# Editing a nanobody against human NOM1

A glutamine sat in a short loop at the heart of this site on human nucleolar MIF4G domain-containing protein 1 (NOM1), offering hydrogen bonds from both its backbone and its side chain. Around it, helices presented hydrophobic surfaces edged with aspartates.

The target sequence was: KKHVKGLLNRLSEPNMASISGQLEELYMAHSRKDMNDTLTSALMGACVTASAMPSRLMMEHVLLVSILHHTVGIEVGAHFLEAVVRKFDAIYKYGSEGKECDNLFTVIAHLYNFHVVQSLLIFDILKKLIGTFTEKDIELILLMLKNVGFSLRKDDALSLKELITEAQTKASGAGSEFQDQTRIRFMLETMLALKNND

The starting nanobody (VHH) was: EVQLVESGGGLVKPGGSLRLSCAASGFTFSRYNMAWFRQAPGKEREFVSAITYSGSTTYADSVEGRFTISRDNAKNSLYLQMNSLRAEDTAVYYCARGIMYLRHAFDYWGQGTLVTVSS

Modelled complex:
Amino acid sequence: KKHVKGLLNRLSEPNMASISGQLEELYMAHSRKDMNDTLTSALMGACVTASAMPSRLMMEHVLLVSILHHTVGIEVGAHFLEAVVRKFDAIYKYGSEGKECDNLFTVIAHLYNFHVVQSLLIFDILKKLIGTFTEKDIELILLMLKNVGFSLRKDDALSLKELITEAQTKASGAGSEFQDQTRIRFMLETMLALKNND
Amino acid sequence: EVQLVESGGGLVKPGGSLRLSCAASGFTFSRYNMAWFRQAPGKEREFVSAITYSGSTTYADSVEGRFTISRDNAKNSLYLQMNSLRAEDTAVYYCARGIMYLRHAFDYWGQGTLVTVSS
């Protein structure tokens, strides 16, 4: 466990191959379950914190998951994704403080961009946020679209069109609950620009 | 219980056509990526084609242009139309279900259907 944390603390793009190789060796020397539990716990602890995390550093940690998903086995990505989804459910039910939610969304965005997860996960999350339609939900939708919007259109333009329709319907019914309608308008403009490839 | 049952295999001459079917049950078919794999005698199982929950398709180089994957979500069925069959297409063909949300990962497999291409 401490060795895995040490490797993650040194992780960077230039040493990615070396770090991934050392992790592969640990997978050969220990049980797959113990390694998956240890790696996932260390990655969640490093990436999903209340403190802001540098964007590049987070991307590098998620890229490592993508590499090991392909070189060690799909159970690496599956185990990590399960932890991510459970954390999302917990945050959605009980809330979070600090940057924890933003960091989690950025992790999810990178998992999608590095081809570990499908667009269906992104759309399921976005639909849930549109359903609750709070001011925080609008900001999280914008965060996700900033990171993955072009890729979503490329992968599944029909689902994106349906998402926009849902958002328009929800926005037309969202009256006095919002102190400032500007962010809702910006969200809709952002979605329409993605649909039109702007 | 998740079940995948392939059918439609058989003996066919080179240049001929077959349509494979995979009947799926025990899960919400429309939310899953699906794929066909094949295994020739003495060889490892190899990817043939995949179709995403949203209908996007991919093909192995060896079958592109000759095989067409499709799905019918109302019937919980996956299909593989195989045209211009060659002797090297002889294999047991397997239907596979993708792990939800995950790319490149399959967790359930059918028992397979034999396709034999010979004179």
């Amino acid at each position: 466990k401490k060795h895995v944390k040490g490797l993650l603390n040194r992780l960077s793009e230039p040493n990615m191959a070396s770090i991934s190789g050392q992790l592969e060796e640990l997978y050969m020397a220990h049980s797959r379950k113990d390694m998956n539990d240890t790696l996932t716990s260390a990655l969640m602890g490093a990436c999903v914190t209340a403190s802001a995390m540098p964007s590049r550093l987070m991307m590098e940690h998620v890229l490592l998951v993508s590499i090991l998903h392909h070189t060690v086995g799909i159970e690496v990505g599956a185990h990590f994704l399960e932890a991510v989804v459970r954390k999302f459910d917990a945050i959605y039910k009980y809330g979070s403080e600090g940057k924890e939610c933003d960091n989690l969304f950025t992790v999810i965005a990178h998992l999608y961009n590095f081809h570990v997860v499908q667009s269906l996960l992104i759309f399921d999350i976005l639909k849930k946020l549109i359903g609750t339609f709070t001011e925080k939900d609008i900001e999280l939708i914008l965060l996700m679209l900033k990171n993955v919007g072009f890729s979503l259109r490329k992968d599944d333009a029909l689902s994106l069109k349906e998402l926009i329709t849902e958002a328009q319907t929800k926005a037309s019914g969202a009256g006095s609950e919002f102190q400032d309608q500007t962010r809702i308008r910006f969200m809709l403009e952002t979605m329409l620009a993605l649909k039109n490839n702007d | 219980e998740v079940q995948l049952v392939e059918s439609g295999g058989g003996l066919v001459k080179p240049g001929g056509s077959l349509r494979l079917s995979c009947a799926a049950s025990g899960f919400t078919f429309s939310r899953y990526n699906m794929a066909w794999f094949r295994q020739a005698p003495g060889k490892e199982r190899e990817f043939v084609s995949a179709i995403t929950y949203s209908g996007s398709t991919t093909y192995a180089d060896s079958v592109e242009g000759r095989f067409t994957i499709s799905r019918d979500n109302a019937k919980n069925s996956l299909y593989l139309q195989m045209n211009s069959l060659r002797a090297e297409d002889t294999a047991v063909y397997y239907c596979a279900r993708g792990i939800m949300y995950l790319r490149h990962a399959f967790d359930y497999w059918g028992q397979g259907t034999l396709v034999t291409v010979s004179s």

All structures and binding effects described here were inferred by computation, and none was observed in an experiment. Residues are numbered sequentially along each chain, not by an antibody scheme.

In the starting model, the nanobody's CDR3 ran alongside the target loop, with Tyr101 and Arg103 pairing backbone to backbone with target Gln118 and Val116. Arg31 of CDR1 formed a salt bridge with target Asp124, and Tyr53 of CDR2 rested on target Leu120. Each design was made by editing the template, meaning the best nanobody so far, and was compared with it.

1. The edits I99Y/L102W put aromatic rings into CDR3. Ile99 had grazed target Ile74 and Gln118, while Leu102 had nestled against target Ala78, Leu81 and Val116. The design was a far poorer predicted binder, and the template was kept. No reliable binding mode emerged, so new contacts could not be read. Tryptophan may have been too bulky for the patch that held leucine, although the tyrosine could also have been responsible.

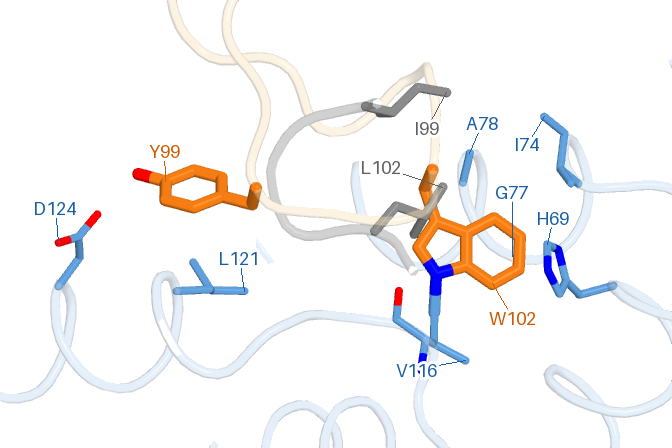
The L102W and I99Y edits, with old side chains in gray, new ones in orange and target residues, including Ile74, Ala78 and Val116, in blue. Throughout, dashed lines are the polar contacts of just the one model drawn; the description keeps to bonds found in a majority of the models.

2. N33T/M100Q changed Asn33 in CDR1, which had lightly touched target Gln118, and Met100 in CDR3, which had brushed target Leu81 and Gln118. Predicted affinity rose, and this design became the template. Thr33 now hydrogen-bonded to Gln118, whereas Gln100 only grazed Leu81. Threonine's branched side chain may have held its hydroxyl in a good position to meet the glutamine amide, but the edits were not tested separately.

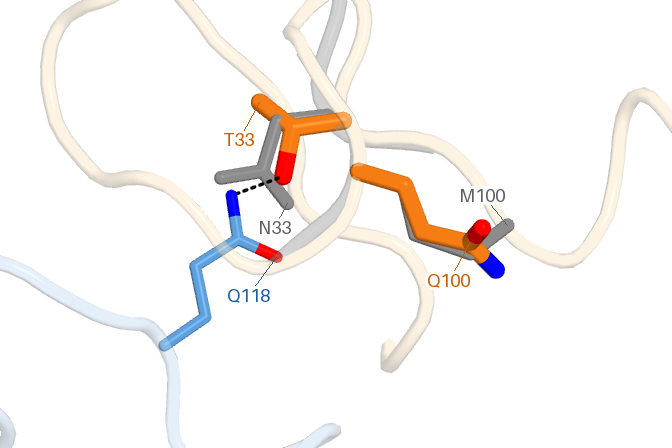
The N33T and M100Q edits, shown with target Gln118.

3. Q100K/Y101W/H104D lay entirely in CDR3. Tyr101 had packed against target Leu120, Leu121 and Asp124 and hydrogen-bonded to that aspartate. Gln100 had skimmed target Leu81, and His104 target Ile74 and His115. The combination was predicted to be roughly neutral and was not adopted. Trp101 preserved the tyrosine's contacts and also reached target Val85, while Lys100 and Asp104 stayed peripheral. However, binder Arg103 lost its packing against target Val116 and Gln118 and its bond to the Val117 backbone, so gains and losses may have cancelled.

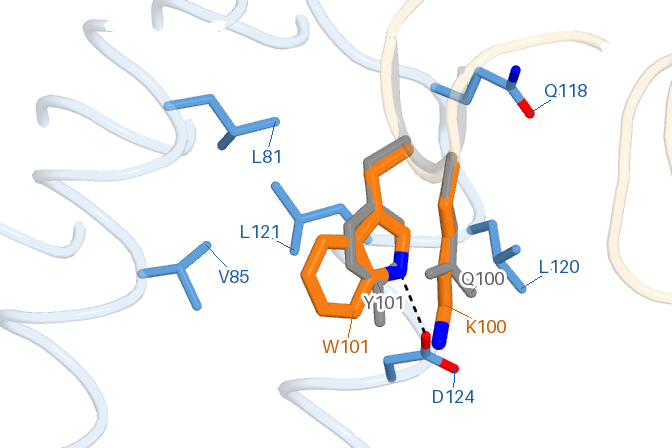
The Y101W and Q100K edits among target Leu81, Val85, Leu120, Leu121 and Asp124.

4. G98D/Q100L/H104D altered the fringe of the CDR3 interface. Gly98 had made no lasting contact, Gln100 had grazed target Leu81, and His104 had brushed target Ile74 and His115. The edits were predicted to destabilize the complex and were dropped. Asp98 hydrogen-bonded to target Gln118, Leu100 made only faint contacts, and Asp104 made no steady ones. Binder Tyr53 exchanged its bonds to target Ser119 and the Leu120 backbone for a bond to Ser159, while Arg103 gained a bond to target His115 but stopped packing against Val116. Replacing a flexible glycine may have shifted the loops, though that edit was not isolated.

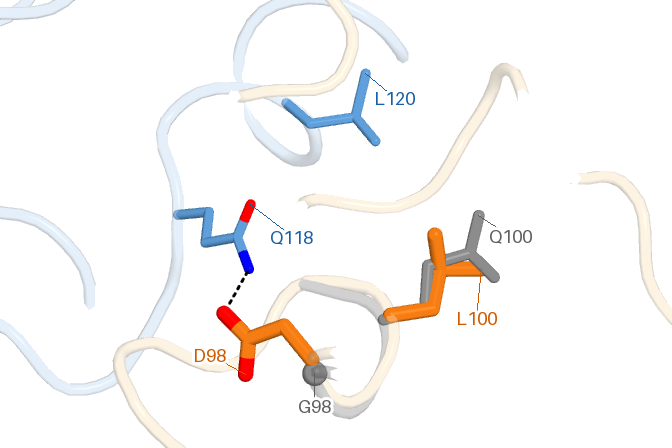
The Q100L and G98D edits, shown with target Gln118 and Leu120.

5. Q100V/H104D/Y108I again replaced Gln100, near target Leu81, and His104, near target Ile74 and His115, along with Tyr108, which had no stable contact. Predicted affinity was essentially unchanged, and the template stood. Val100 grazed target Leu120, and Asp104 and Arg103 gained hydrogen bonds to target His70 and His115, respectively. These gains were perhaps offset elsewhere: Tyr53 lost its bond to target Asp156, Leu102 its packing against target Leu81, and Arg103 its bond to the target Val117 backbone.

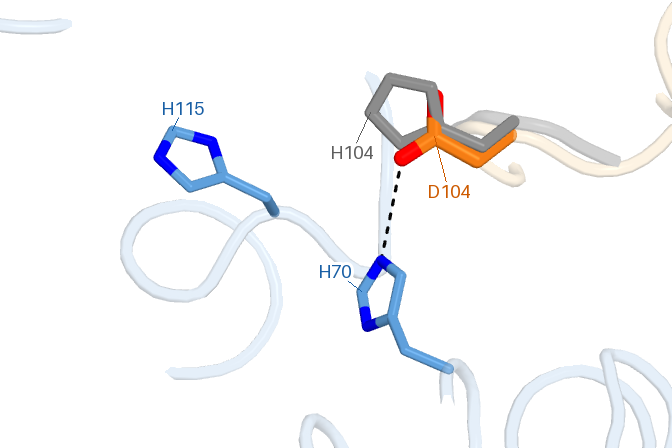
The H104D edit beside target His70 and His115.

6. S30D/Q100M placed an acid in CDR1 and restored the original methionine in CDR3. Ser30 had not engaged the target, and Gln100 had only skimmed target Leu81. The result was a slightly better predicted binder, which became the template. Asp30 likewise found no steady partner, while Met100 lightly touched target Leu81 and Leu120. A nonpolar side chain may have suited those leucines, but such faint contacts did not clearly explain the small gain.

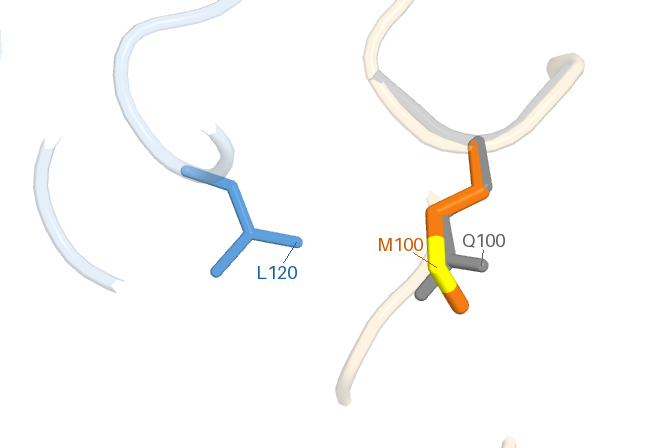
The Q100M edit, shown with target Leu120.

7. Y101N/R103H shortened the CDR3 residues whose backbones paired with the target loop. Tyr101 had covered target Leu120, Leu121 and Asp124. Arg103 had stretched along target His115 through Gln118 and formed a salt bridge with Asp155. Predicted affinity fell sharply, and the edits were discarded. The nanobody could not be placed with confidence. Asparagine lacks tyrosine's broad ring, and histidine lacks arginine's reach and dependable positive charge, so either change could have undermined the interface.

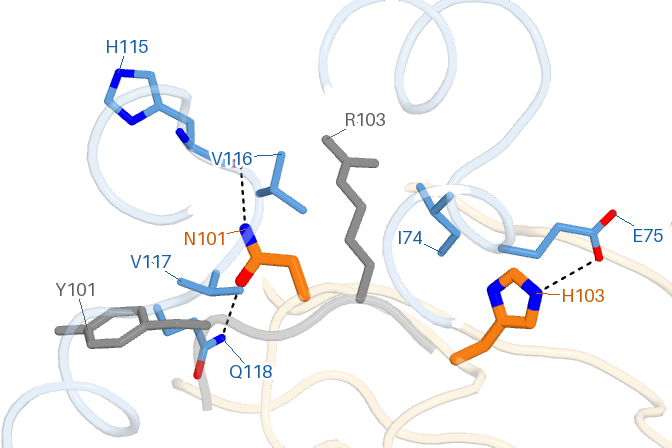
The R103H and Y101N edits, with the old binder laid onto the new pose, near target Ile74, Glu75 and His115 through Gln118.

8. Y53M/Y101Q exchanged two tyrosines for flexible side chains. Tyr53 had leaned on target Leu120 and hydrogen-bonded to Ser119, Asp156 and the Leu120 backbone, while Tyr101 had lain against target Leu120, Leu121 and Asp124. This pair was predicted to be strongly deleterious, leaving the template in place. The modelled complex was too uncertain to assign contacts. Removing both rings plausibly stripped away the packing around Leu120, though the share of each edit was unknown.

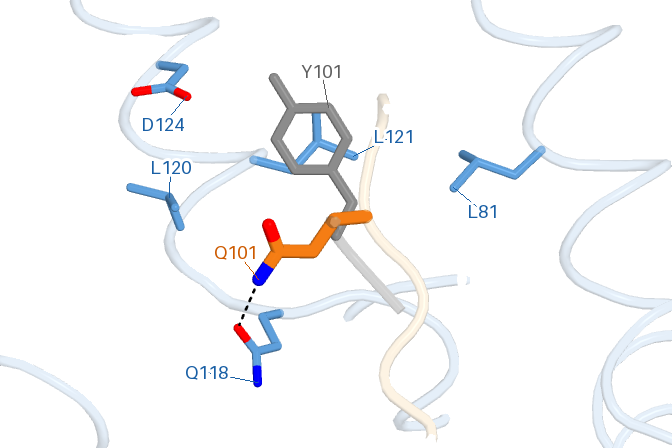
The Y101Q edit among target Leu81, Gln118, Leu120, Leu121 and Asp124.

9. D30S/Y53W returned serine to a position without steady contacts and enlarged the CDR2 ring that had met target Ser119, Leu120 and Asp156. The edits were predicted to stabilize the complex, and both were carried into a new template. Trp53 kept a hydrogen bond to Ser119 and packed against target Phe123 as well as Leu120. The tyrosine's bonds to Asp156 and the Leu120 backbone disappeared, but binder Ser54 now hydrogen-bonded to Asp156. Ser30 remained unengaged, which suggested, without yet establishing, that the wider indole surface helped.

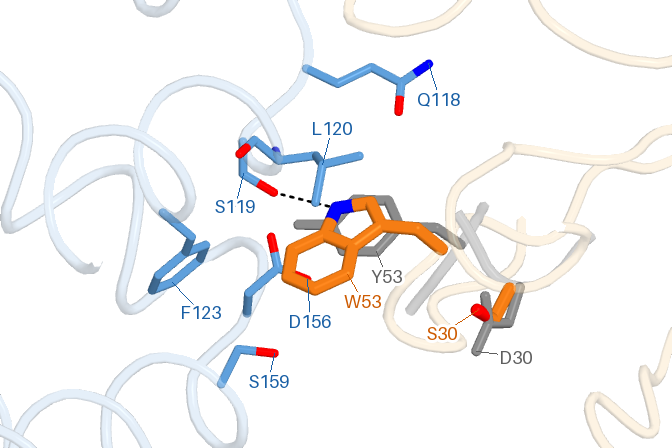
The Y53W and D30S edits, shown with target Ser119, Leu120, Phe123 and Asp156.

10. T52Y/W53Y set adjacent tyrosines in CDR2. Thr52 had made no persistent contact, whereas Trp53 had bonded to target Ser119 and covered Leu120 and Phe123. This design was a poorer predicted binder and was set aside. Tyr52 found no steady partner. Tyr53 recovered its earlier hydrogen bonds but did not pack against Phe123, and binder Ser54 rested on target Asp156 without bonding to it. The recovered polar contacts apparently did not repay these losses, and the added bulk at position 52 may also have had a cost.

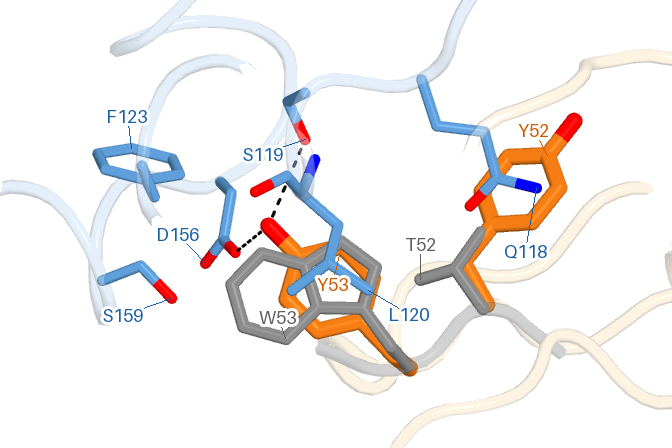
The W53Y and T52Y edits near target Ser119, Leu120, Phe123 and Asp156.

11. W53Y/M100K/H104D combined the tyrosine with two charged residues in CDR3. Trp53 had contacted target Ser119, Leu120 and Phe123, Met100 had no steady contact in this template, and His104 had grazed target Ile74 and His115. Predicted affinity fell slightly, so the template was retained. Lys100 and Asp104 merely brushed target Leu81 and Ile74, forming no salt bridges. Tyr53 regained its hydrogen bonds, but the Phe123 packing and the bond from Ser54 to target Asp156 were lost, which may account for the small decline.

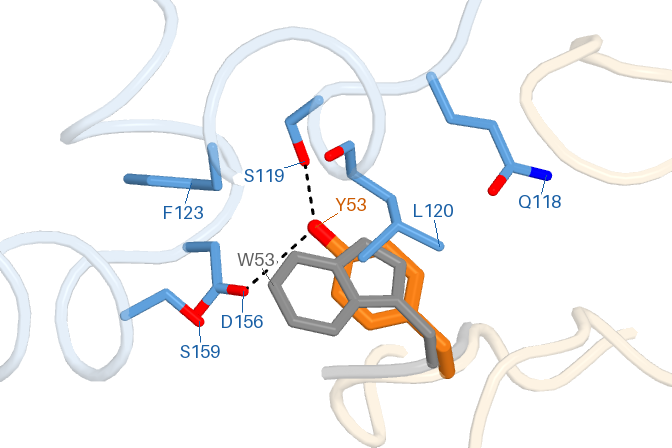
The W53Y edit, shown with target Gln118, Ser119, Leu120, Phe123 and Asp156.

12. W53Y/M100I replaced the tryptophan lying on target Leu120 and Phe123 and put a branched side chain in place of the unengaged Met100. The edits were predicted to be deleterious and were not kept. Ile100 packed against Leu120, and Tyr53 lay on target Ser119 and Leu120 with its usual hydrogen bonds. Binder Ser54 gained packing against target Asp156 without losing its bond there. The missing Phe123 contact was therefore a likelier cause, perhaps together with a poor fit of isoleucine in the loop.

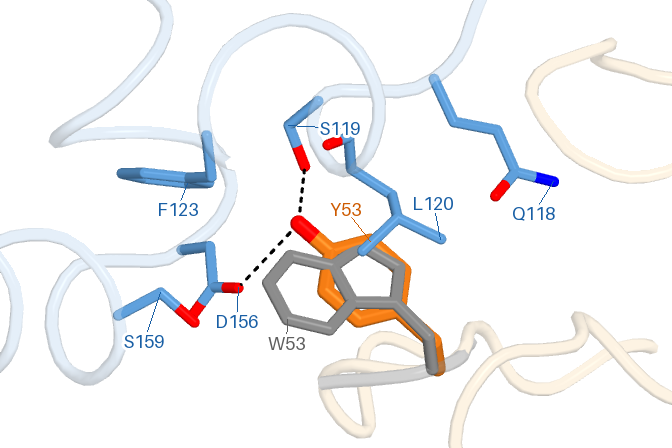
The W53Y edit beside target Ser119, Leu120, Phe123, Asp156 and Ser159.

13. W53Y/Y101I/R103V paired the CDR2 tyrosine with aliphatic residues in CDR3. Trp53 had packed against target Leu120 and Phe123, Tyr101 against target Leu120, Leu121 and Asp124, and Arg103 had followed the target loop and met Asp155. A large fall in predicted affinity left the template unchanged. No trustworthy arrangement of the complex was found. Isoleucine and valine side chains can neither donate hydrogen bonds nor balance an aspartate's charge, suggesting that hydrophobicity alone was insufficient at one or both positions.

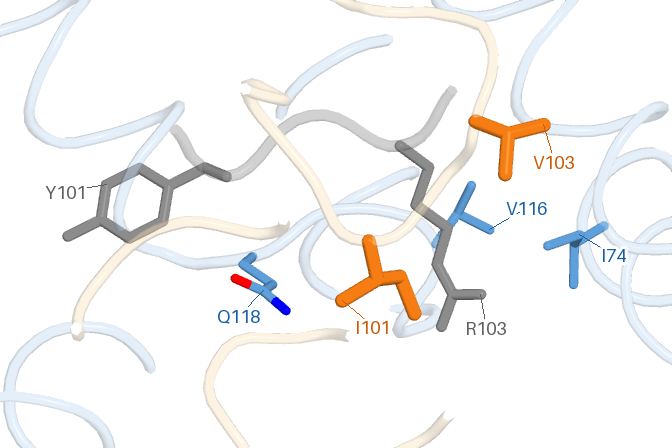
The R103V and Y101I edits, with the old binder laid onto the new pose, near target Ile74, Val116 and Gln118.

14. W53Y was made alone, replacing the tryptophan that had bonded to target Ser119 and rested on Leu120 and Phe123. The edit was predicted to destabilize the complex slightly, and tryptophan stayed. Tyr53 packed against target Gln118, Ser119 and Leu120 and bonded to Ser119 and the Leu120 backbone. It missed Phe123, and binder Ser54 traded its hydrogen bond to target Asp156 for simple packing. This comparison isolated a modest preference for tryptophan, probably reflecting its reach to Phe123. It also suggested that T52Y and M100I had contributed to the clearer declines in designs 10 and 12.

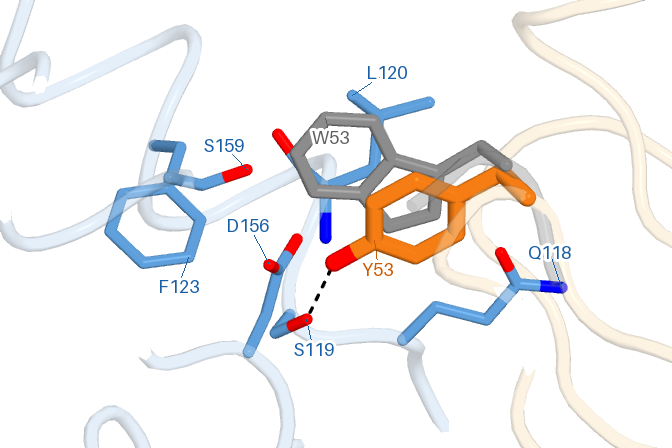
The W53Y edit among target Gln118, Ser119, Leu120, Phe123 and Asp156.

The best nanobody overall was design 9: EVQLVESGGGLVKPGGSLRLSCAASGFTFSRYTMAWFRQAPGKEREFVSAITWSGSTTYADSVEGRFTISRDNAKNSLYLQMNSLRAEDTAVYYCARGIMYLRHAFDYWGQGTLVTVSS

It differed from the start only by N33T/Y53W, because positions 30 and 100 had returned to their original residues. It was a far better predicted binder than the starting nanobody, although confidence in its modelled interface was moderate.

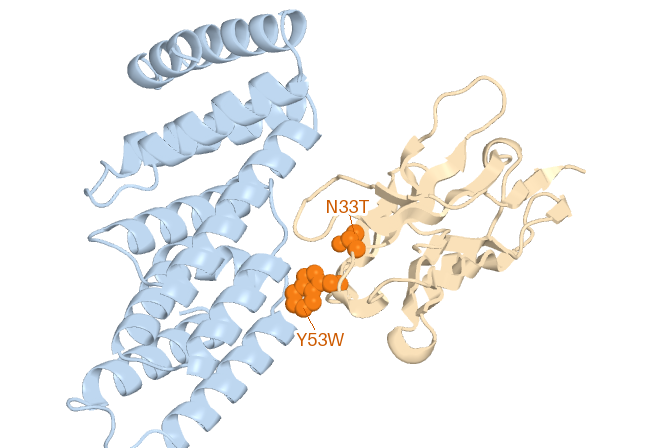
The whole final complex, with the target in pale blue, the binder in pale orange and the side chains changed by N33T/Y53W as orange spheres.

For this target, the predictions favored a CDR3 that paired its backbone with target Val116 and Gln118. Binder position 101 called for an aromatic hydrogen-bond donor against target Leu120, Leu121 and Asp124, with tyrosine retained and tryptophan apparently tolerated. Leucine at 102 fitted target Ala78 and Leu81, arginine at 103 supplied the length and charge to reach target Asp155, and alanine at 105 rested on target Ile74. In the other loops, the favored design had Arg31 opposite target Asp124, small hydroxyl side chains at 33 and 54 for target Gln118 and Asp156, and tryptophan at 53 spanning target Leu120 and Phe123.

The predictions argued against giving up the ring at binder position 101 together with Arg103 or the ring at 53, and against placing bulky aromatics at both 99 and 102. Designs that added charges at 98, 100 or 104 brought no predicted benefit, and new contacts at the rim did not help when established ones were lost along with them.